Interviewer: The target is 4-hydroxy-4-methyl-2-oxoglutarate aldolase from Campylobacterota, possibly just one domain: MFSTADLCDSYRDEISVLNTPLNSYGGVDIFSGEVVTLKLNRDNRALVEMLKREEGRGRVAVIDVDKAFYAVVGDTLMGYAHKNGWAGLVINGYVRDTKITRDIDVGLLAIGTCPRKSFEENSSYRDIPLNFGGIEFRSGDYIYVDSDGVVVSDKRLIGDGIE

The starting design is a 63-residue minibinder: GEDDDDEDEEDEDEVYREYLRLRRNIKKLTPEQLKLFREIEEAFRSIDFKAIRKLFKKMRQMQ

Co-folded model of the target and the binder:
């Protein structure tokens, strides 16, 4: 099990630390994986398809919605994420159904909660760089989350040796 | 002239798919092409298709 504080000490020149605190709404508070980026404009359908149809083992979805005040994840999507083995979701935005999602064994970080979702239909973009919280996220990066924060690197840091 | 129409305008979906192809093949880019790819990435951060199309046009001229 890793500690983000220890990662910062050991890999200080190879990491970024999220400057904006996010809140945990999932059943797992410590998680890591390979980043998949997704940019949404209030329309979460691309996220639904990704979580529902893809193997998620070892992966964390990082989603930017420019802090739009609409929930983009609730109990249904967290159910898909759990079923397909996703390690977690990290959202520059809002979530709902948190009484339920807190009991689902997937990481879920977000700014806060919002009880409404949008029904707009818009383009979405996967695998583009995202910037929020003062740092950059790219698909293929590695993300590490615990109660102290979020660490991102372009290299896999877990494991004691570089071999 | 004909540049007023900018009729080399590629569909946004087609431009996005080309970005994804370049990204998958990033290790095959020359240093000059990689620099331009990073500019394209930056333009996708703000989803600025006008800038993206100009950058792709520039990259194709390097071949």

How does it sit?

Designer: Mostly along a target loop. From the binder's first helix, Tyr16, Tyr19 and Arg23 hydrogen-bond to the target backbone at Arg126, Asp127 and Ser139. On its second helix, Glu41 and Arg45 form salt bridges with target Arg138 and Glu136, while Phe44 rests against target Ile128. Binder Ile47 and Phe49 meet target Tyr125. Every structure and binding verdict here comes from computation, not experiment.

Interviewer: What happens in the opening round, with p.Tyr16Arg?

Designer: Predicted binding is far weaker. The binder's tyrosine lies against target Tyr125 and bonds to the Arg126 backbone, whereas the arginine variant has no reliable placement. A flexible, charged chain is probably a poor substitute for that ring.

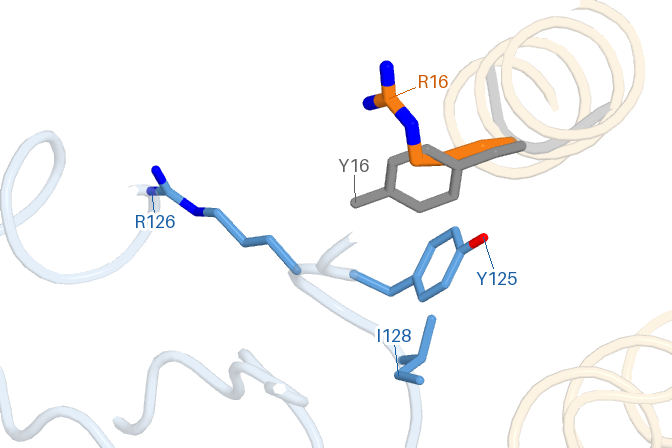
p.Tyr16Arg laid onto the earlier pose near Tyr125, Arg126 and Ile128, with the old side chain gray, the new one orange and target residues blue. Only one of the repeated predictions is pictured each time, with dashes for its possible hydrogen bonds; the text counts only contacts that most of the models share.

Interviewer: And p.Arg23Lys?

Designer: It scores far below the starting design. Arginine touches target Asp127 and bonds to the Ser139 backbone; with lysine, the pose becomes uncertain. The charge is unchanged, so arginine's reach and broad hydrogen-bonding head may be what matter.

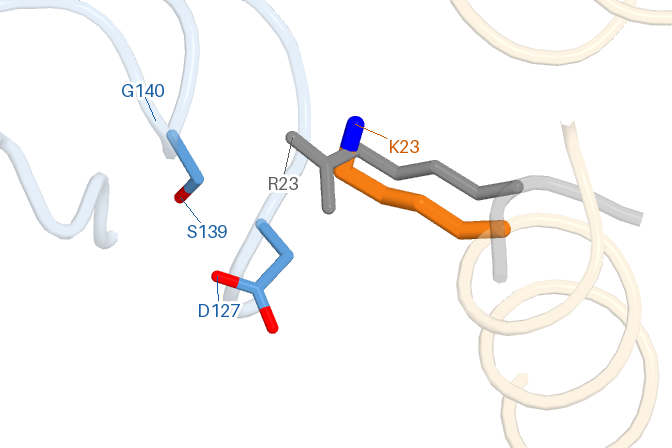
p.Arg23Lys beside target Asp127, Ser139 and Gly140.

Interviewer: How about p.Glu42Gln + p.Phe49Tyr?

Designer: The pair is expected to hurt. Glutamine removes a like charge near target Glu136, and tyrosine adds a hydrogen bond to target Tyr125 while keeping the packing. Both look reasonable, so the contacts don't explain the loss.

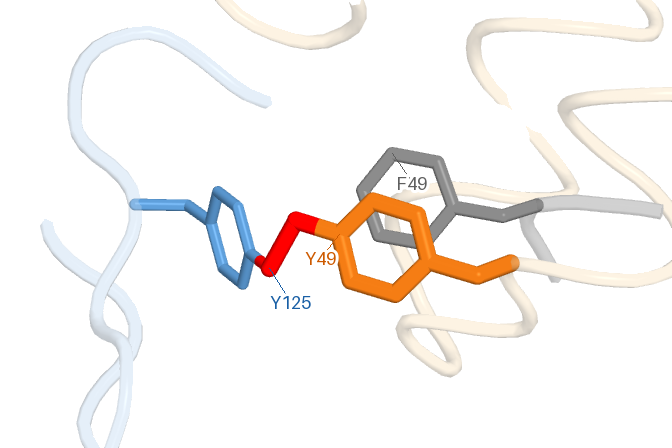
p.Phe49Tyr beside target Tyr125.

Interviewer: What does p.Glu41Ser + p.Glu42Lys do?

Designer: It is computed to be highly unfavorable, with no dependable pose. Serine cannot reproduce Glu41's salt bridge to target Arg138 and offers less surface to Pro129. Lysine also brings positive charge near that arginine, so either swap could contribute.

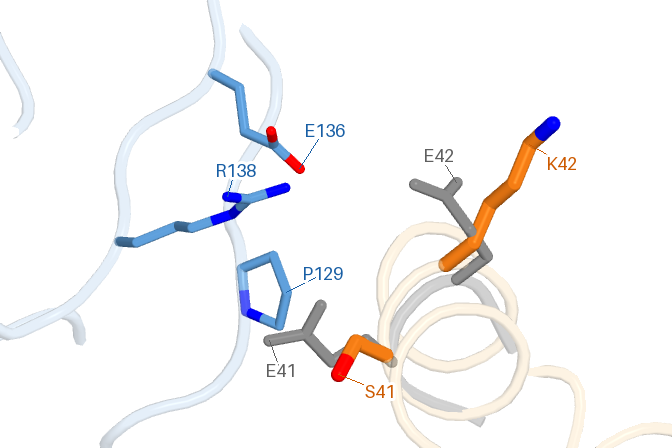
p.Glu41Ser + p.Glu42Lys near target Pro129, Glu136 and Arg138.

Interviewer: And p.Glu41Lys + p.Arg45Met?

Designer: That is far inferior by the score, and the binder's position is again unresolved. The swaps remove the binder's partners for salt bridges with target Arg138 and Glu136, though this round can't apportion the damage.

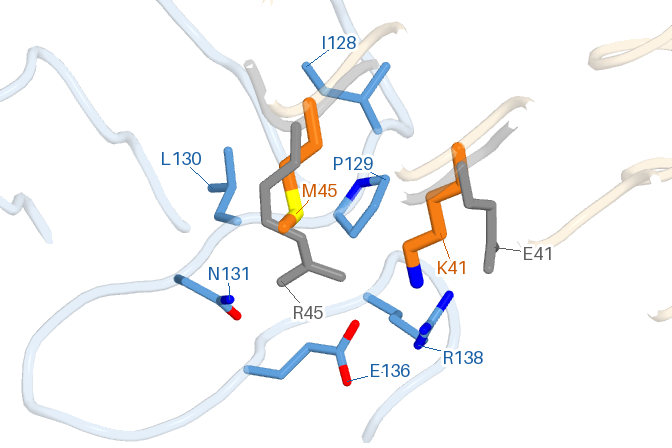
p.Glu41Lys + p.Arg45Met laid onto the earlier pose near target Pro129, Glu136 and Arg138.

Interviewer: What about p.Glu12Arg + p.Arg45Ile?

Designer: Predicted binding is much stronger, and this becomes the current lead. Isoleucine keeps the contact with target Pro129, giving up the Glu136 salt bridge but also a like charge near Arg138. Binder position 12 loses its faint touch on target Tyr125, while binder Glu9 gains a hydrogen bond to target Ser123. Nonpolar packing with less repulsion could explain the gain, but neither swap is isolated.

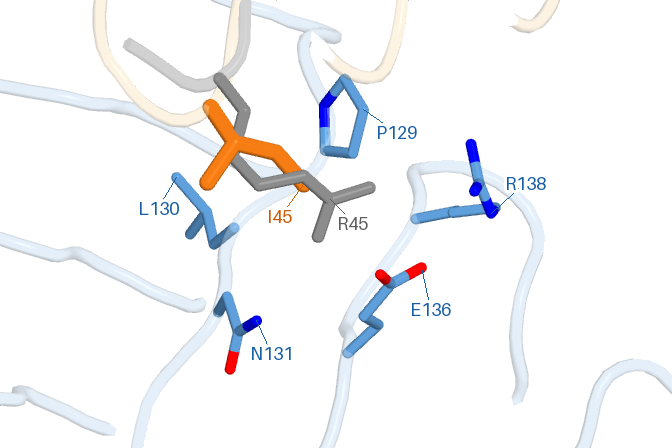
p.Arg45Ile near target Pro129, Asn131, Glu136 and Arg138.

Interviewer: On that design, what does p.Glu41Lys do alone?

Designer: It scores far below the current lead, with no trustworthy pose. Glutamate leans on target Pro129 and pairs with Arg138, so reversing its charge plausibly turns attraction into repulsion.

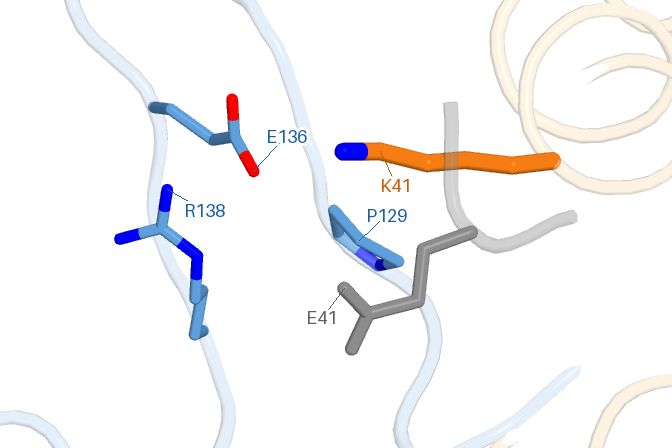
p.Glu41Lys near target Pro129, Glu136 and Arg138.

Interviewer: And p.Leu20Lys?

Designer: It is expected to hurt badly. Leucine only grazes target Arg126 and Asp127, and lysine holds no consistent contact. So small a change in contacts doesn't account for so large a drop.

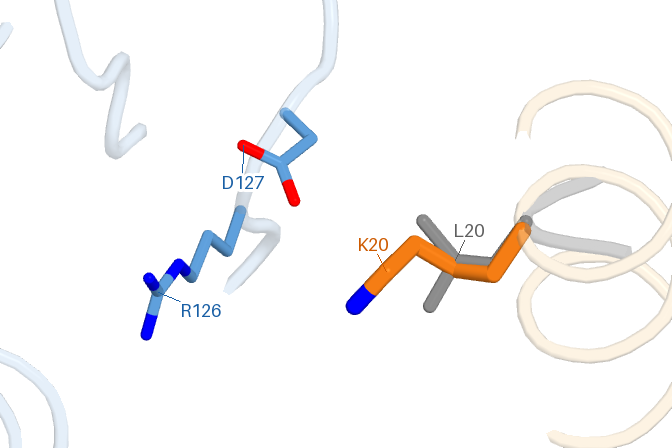
p.Leu20Lys beside target Arg126 and Asp127.

Interviewer: How does p.Glu42Leu fare?

Designer: Predicted binding is essentially unchanged, and the swap isn't kept. In the current lead, binder Glu42 bridges to target Arg138 but sits near the like-charged Glu136. Leucine merely brushes both, so losing an attraction and a repulsion may even out.

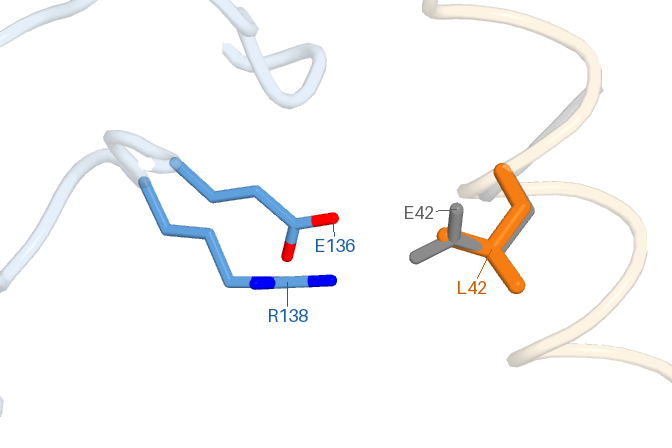
p.Glu42Leu beside target Glu136 and Arg138.

Interviewer: What about p.Ile45Pro?

Designer: It is computed to be strongly unfavorable. Proline still meets target Pro129 and adds Asn131, and binder Tyr16 gains contact with target Ile128. But binder Glu42 leaves target Glu136 and Arg138, and binder Ile47 loses target Tyr125. Proline lacks a backbone NH and may distort the helix, shifting its neighbors.

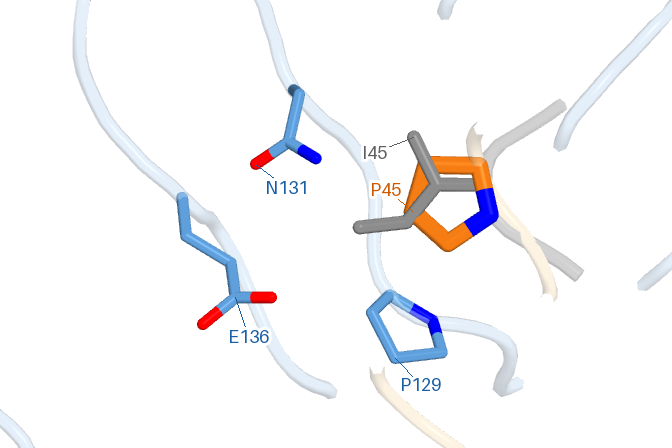
p.Ile45Pro near target Pro129, Asn131 and Glu136.

Interviewer: And p.Ile47Leu?

Designer: It is superior by the score and becomes the current lead. In this binder loop, leucine keeps isoleucine's contact with target Tyr125 and also reaches Lys39. Branching farther from the backbone presumably fits it against the lysine's hydrocarbon stretch.

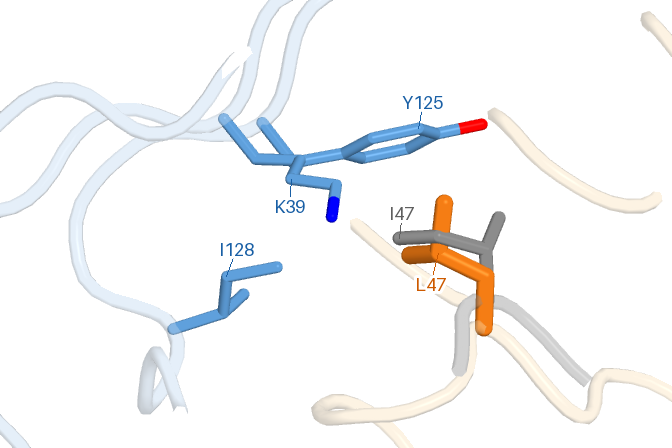
p.Ile47Leu near target Lys39, Tyr125 and Ile128.

Interviewer: What comes of p.Glu10Ala + p.Leu20Lys?

Designer: Predicted binding is weaker. Binder position 10 makes no lasting target contact either way, and position 20 loses its light touch on target Arg126 and Asp127. The earlier round makes lysine the likelier cause.

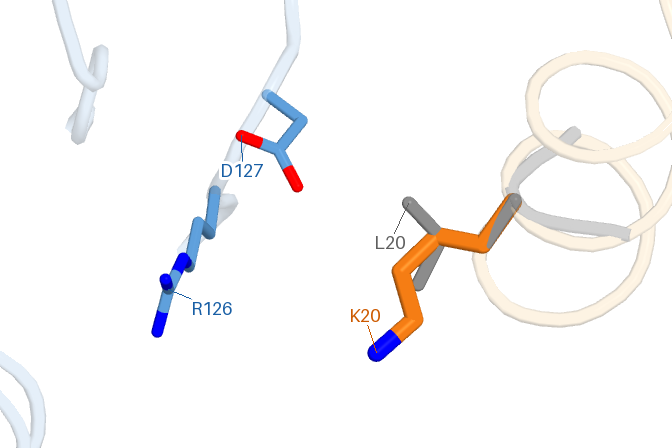
p.Leu20Lys near target Arg126 and Asp127.

Interviewer: And p.Asp11Ala + p.Gln61Gly?

Designer: It scores about level with the current lead, which stays. These positions, on the binder's first and third helices, don't engage the target before or after.

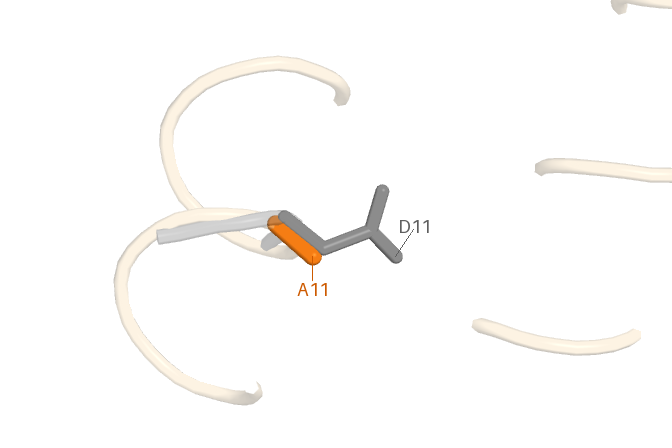
p.Asp11Ala, with no target residue close enough to draw.

Interviewer: How about p.Leu20Lys + p.Leu36Val?

Designer: The combination is expected to hurt. Here lysine replaces leucine's glancing contacts with a salt bridge to target Asp127, while binder position 36 stays off the interface. A new salt bridge evidently doesn't guarantee a gain.

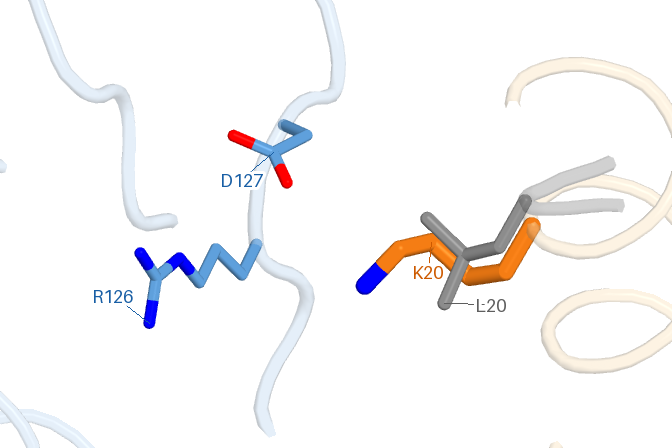
p.Leu20Lys alongside target Arg126 and Asp127.

Interviewer: What does p.Ile26Arg + p.Phe44Leu give?

Designer: It is computed to be roughly neutral and isn't carried forward. Binder position 26 stays clear of the target. Leucine preserves phenylalanine's contact with target Ile128 and adds Pro129, suggesting that this nonpolar patch doesn't require a ring.

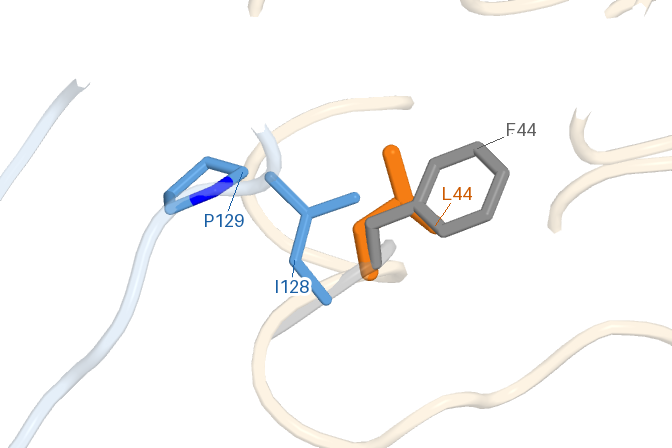
p.Phe44Leu beside target Ile128 and Pro129.

Interviewer: And p.Glu41Tyr + p.Phe49Leu?

Designer: It is far inferior by the score, with no credible placement. Tyrosine lacks the charge to pair with target Arg138, and leucine removes the ring that lies against target Tyr125. The first fits the other results at position 41, but both may matter.

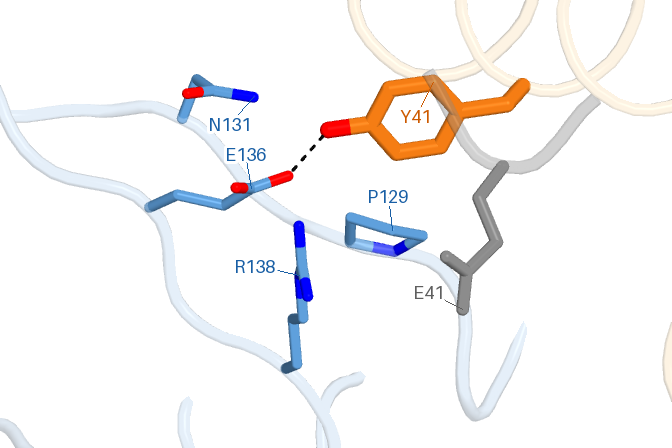
p.Glu41Tyr near target Pro129, Asn131, Glu136 and Arg138.

Interviewer: What about p.Tyr19Asn + p.Glu41Gln?

Designer: Predicted binding is much weaker, and the pose is unreliable. Binder Tyr19 bonds to the target's Asp127 backbone and covers Asp127 and Ile128, a span probably beyond asparagine. Glutamine keeps glutamate's shape without its charge for target Arg138. Their effects can't be separated.

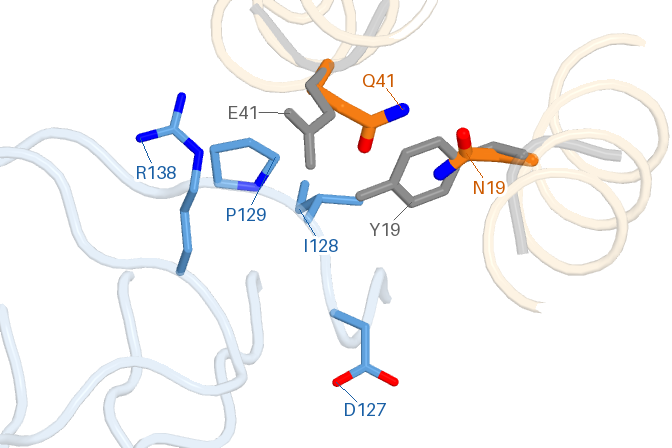
p.Tyr19Asn + p.Glu41Gln laid onto the earlier pose near target Asp127, Ile128, Pro129 and Arg138.

Interviewer: And p.Leu20Lys alone, on the current lead?

Designer: It scores below that lead. Lysine skims target Asp127 and loses leucine's slight contact with Arg126. Every variant carrying it falls behind, with or without a salt bridge. Perhaps leucine supports the binder's own packing, but the contacts don't settle that.

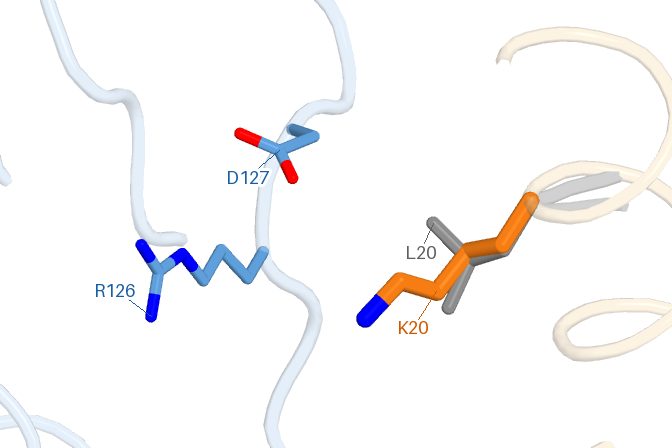
p.Leu20Lys next to target Arg126 and Asp127.

Interviewer: Which design comes out best overall?

Designer: The one carrying p.Glu12Arg + p.Arg45Ile + p.Ile47Leu. It scores far above the start, and its interface is predicted with confidence. Its sequence is: GEDDDDEDEEDRDEVYREYLRLRRNIKKLTPEQLKLFREIEEAFISLDFKAIRKLFKKMRQMQ

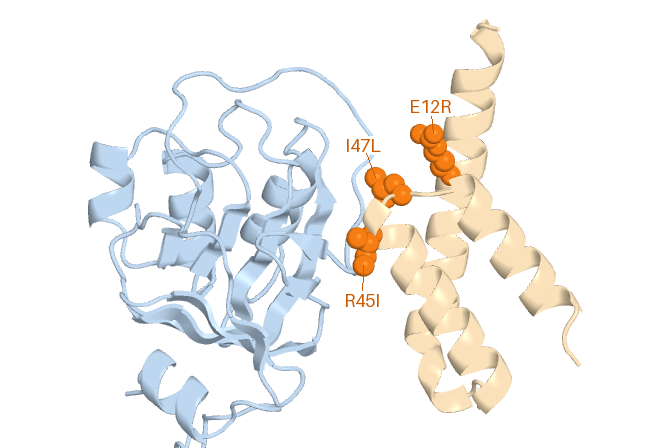
The final complex, with the target pale blue, the binder pale orange and side chains that differ from the start as orange spheres.

Interviewer: What does this target want from a binder?

Designer: The predictions favor hydrogen bonds to its loop backbone, nonpolar cover for Tyr125, Ile128 and Pro129, and an acidic partner for Arg138. On the binder, that means Tyr16 and Arg23, each supported by a single swap, and Glu41, whose every replacement comes with a large predicted loss. Tyr19 and Phe49 look worth keeping too, though they change only in pairs.

They also favor leucine at binder position 47, reaching target Lys39 and Tyr125, and isoleucine at 45, whose benefit is seen only together with Arg12. Position 44 appears to accept phenylalanine or leucine, and 42 glutamate or leucine. They argue against positive charge at 41, proline at 45, lysine at 20 or 23, and arginine at 16.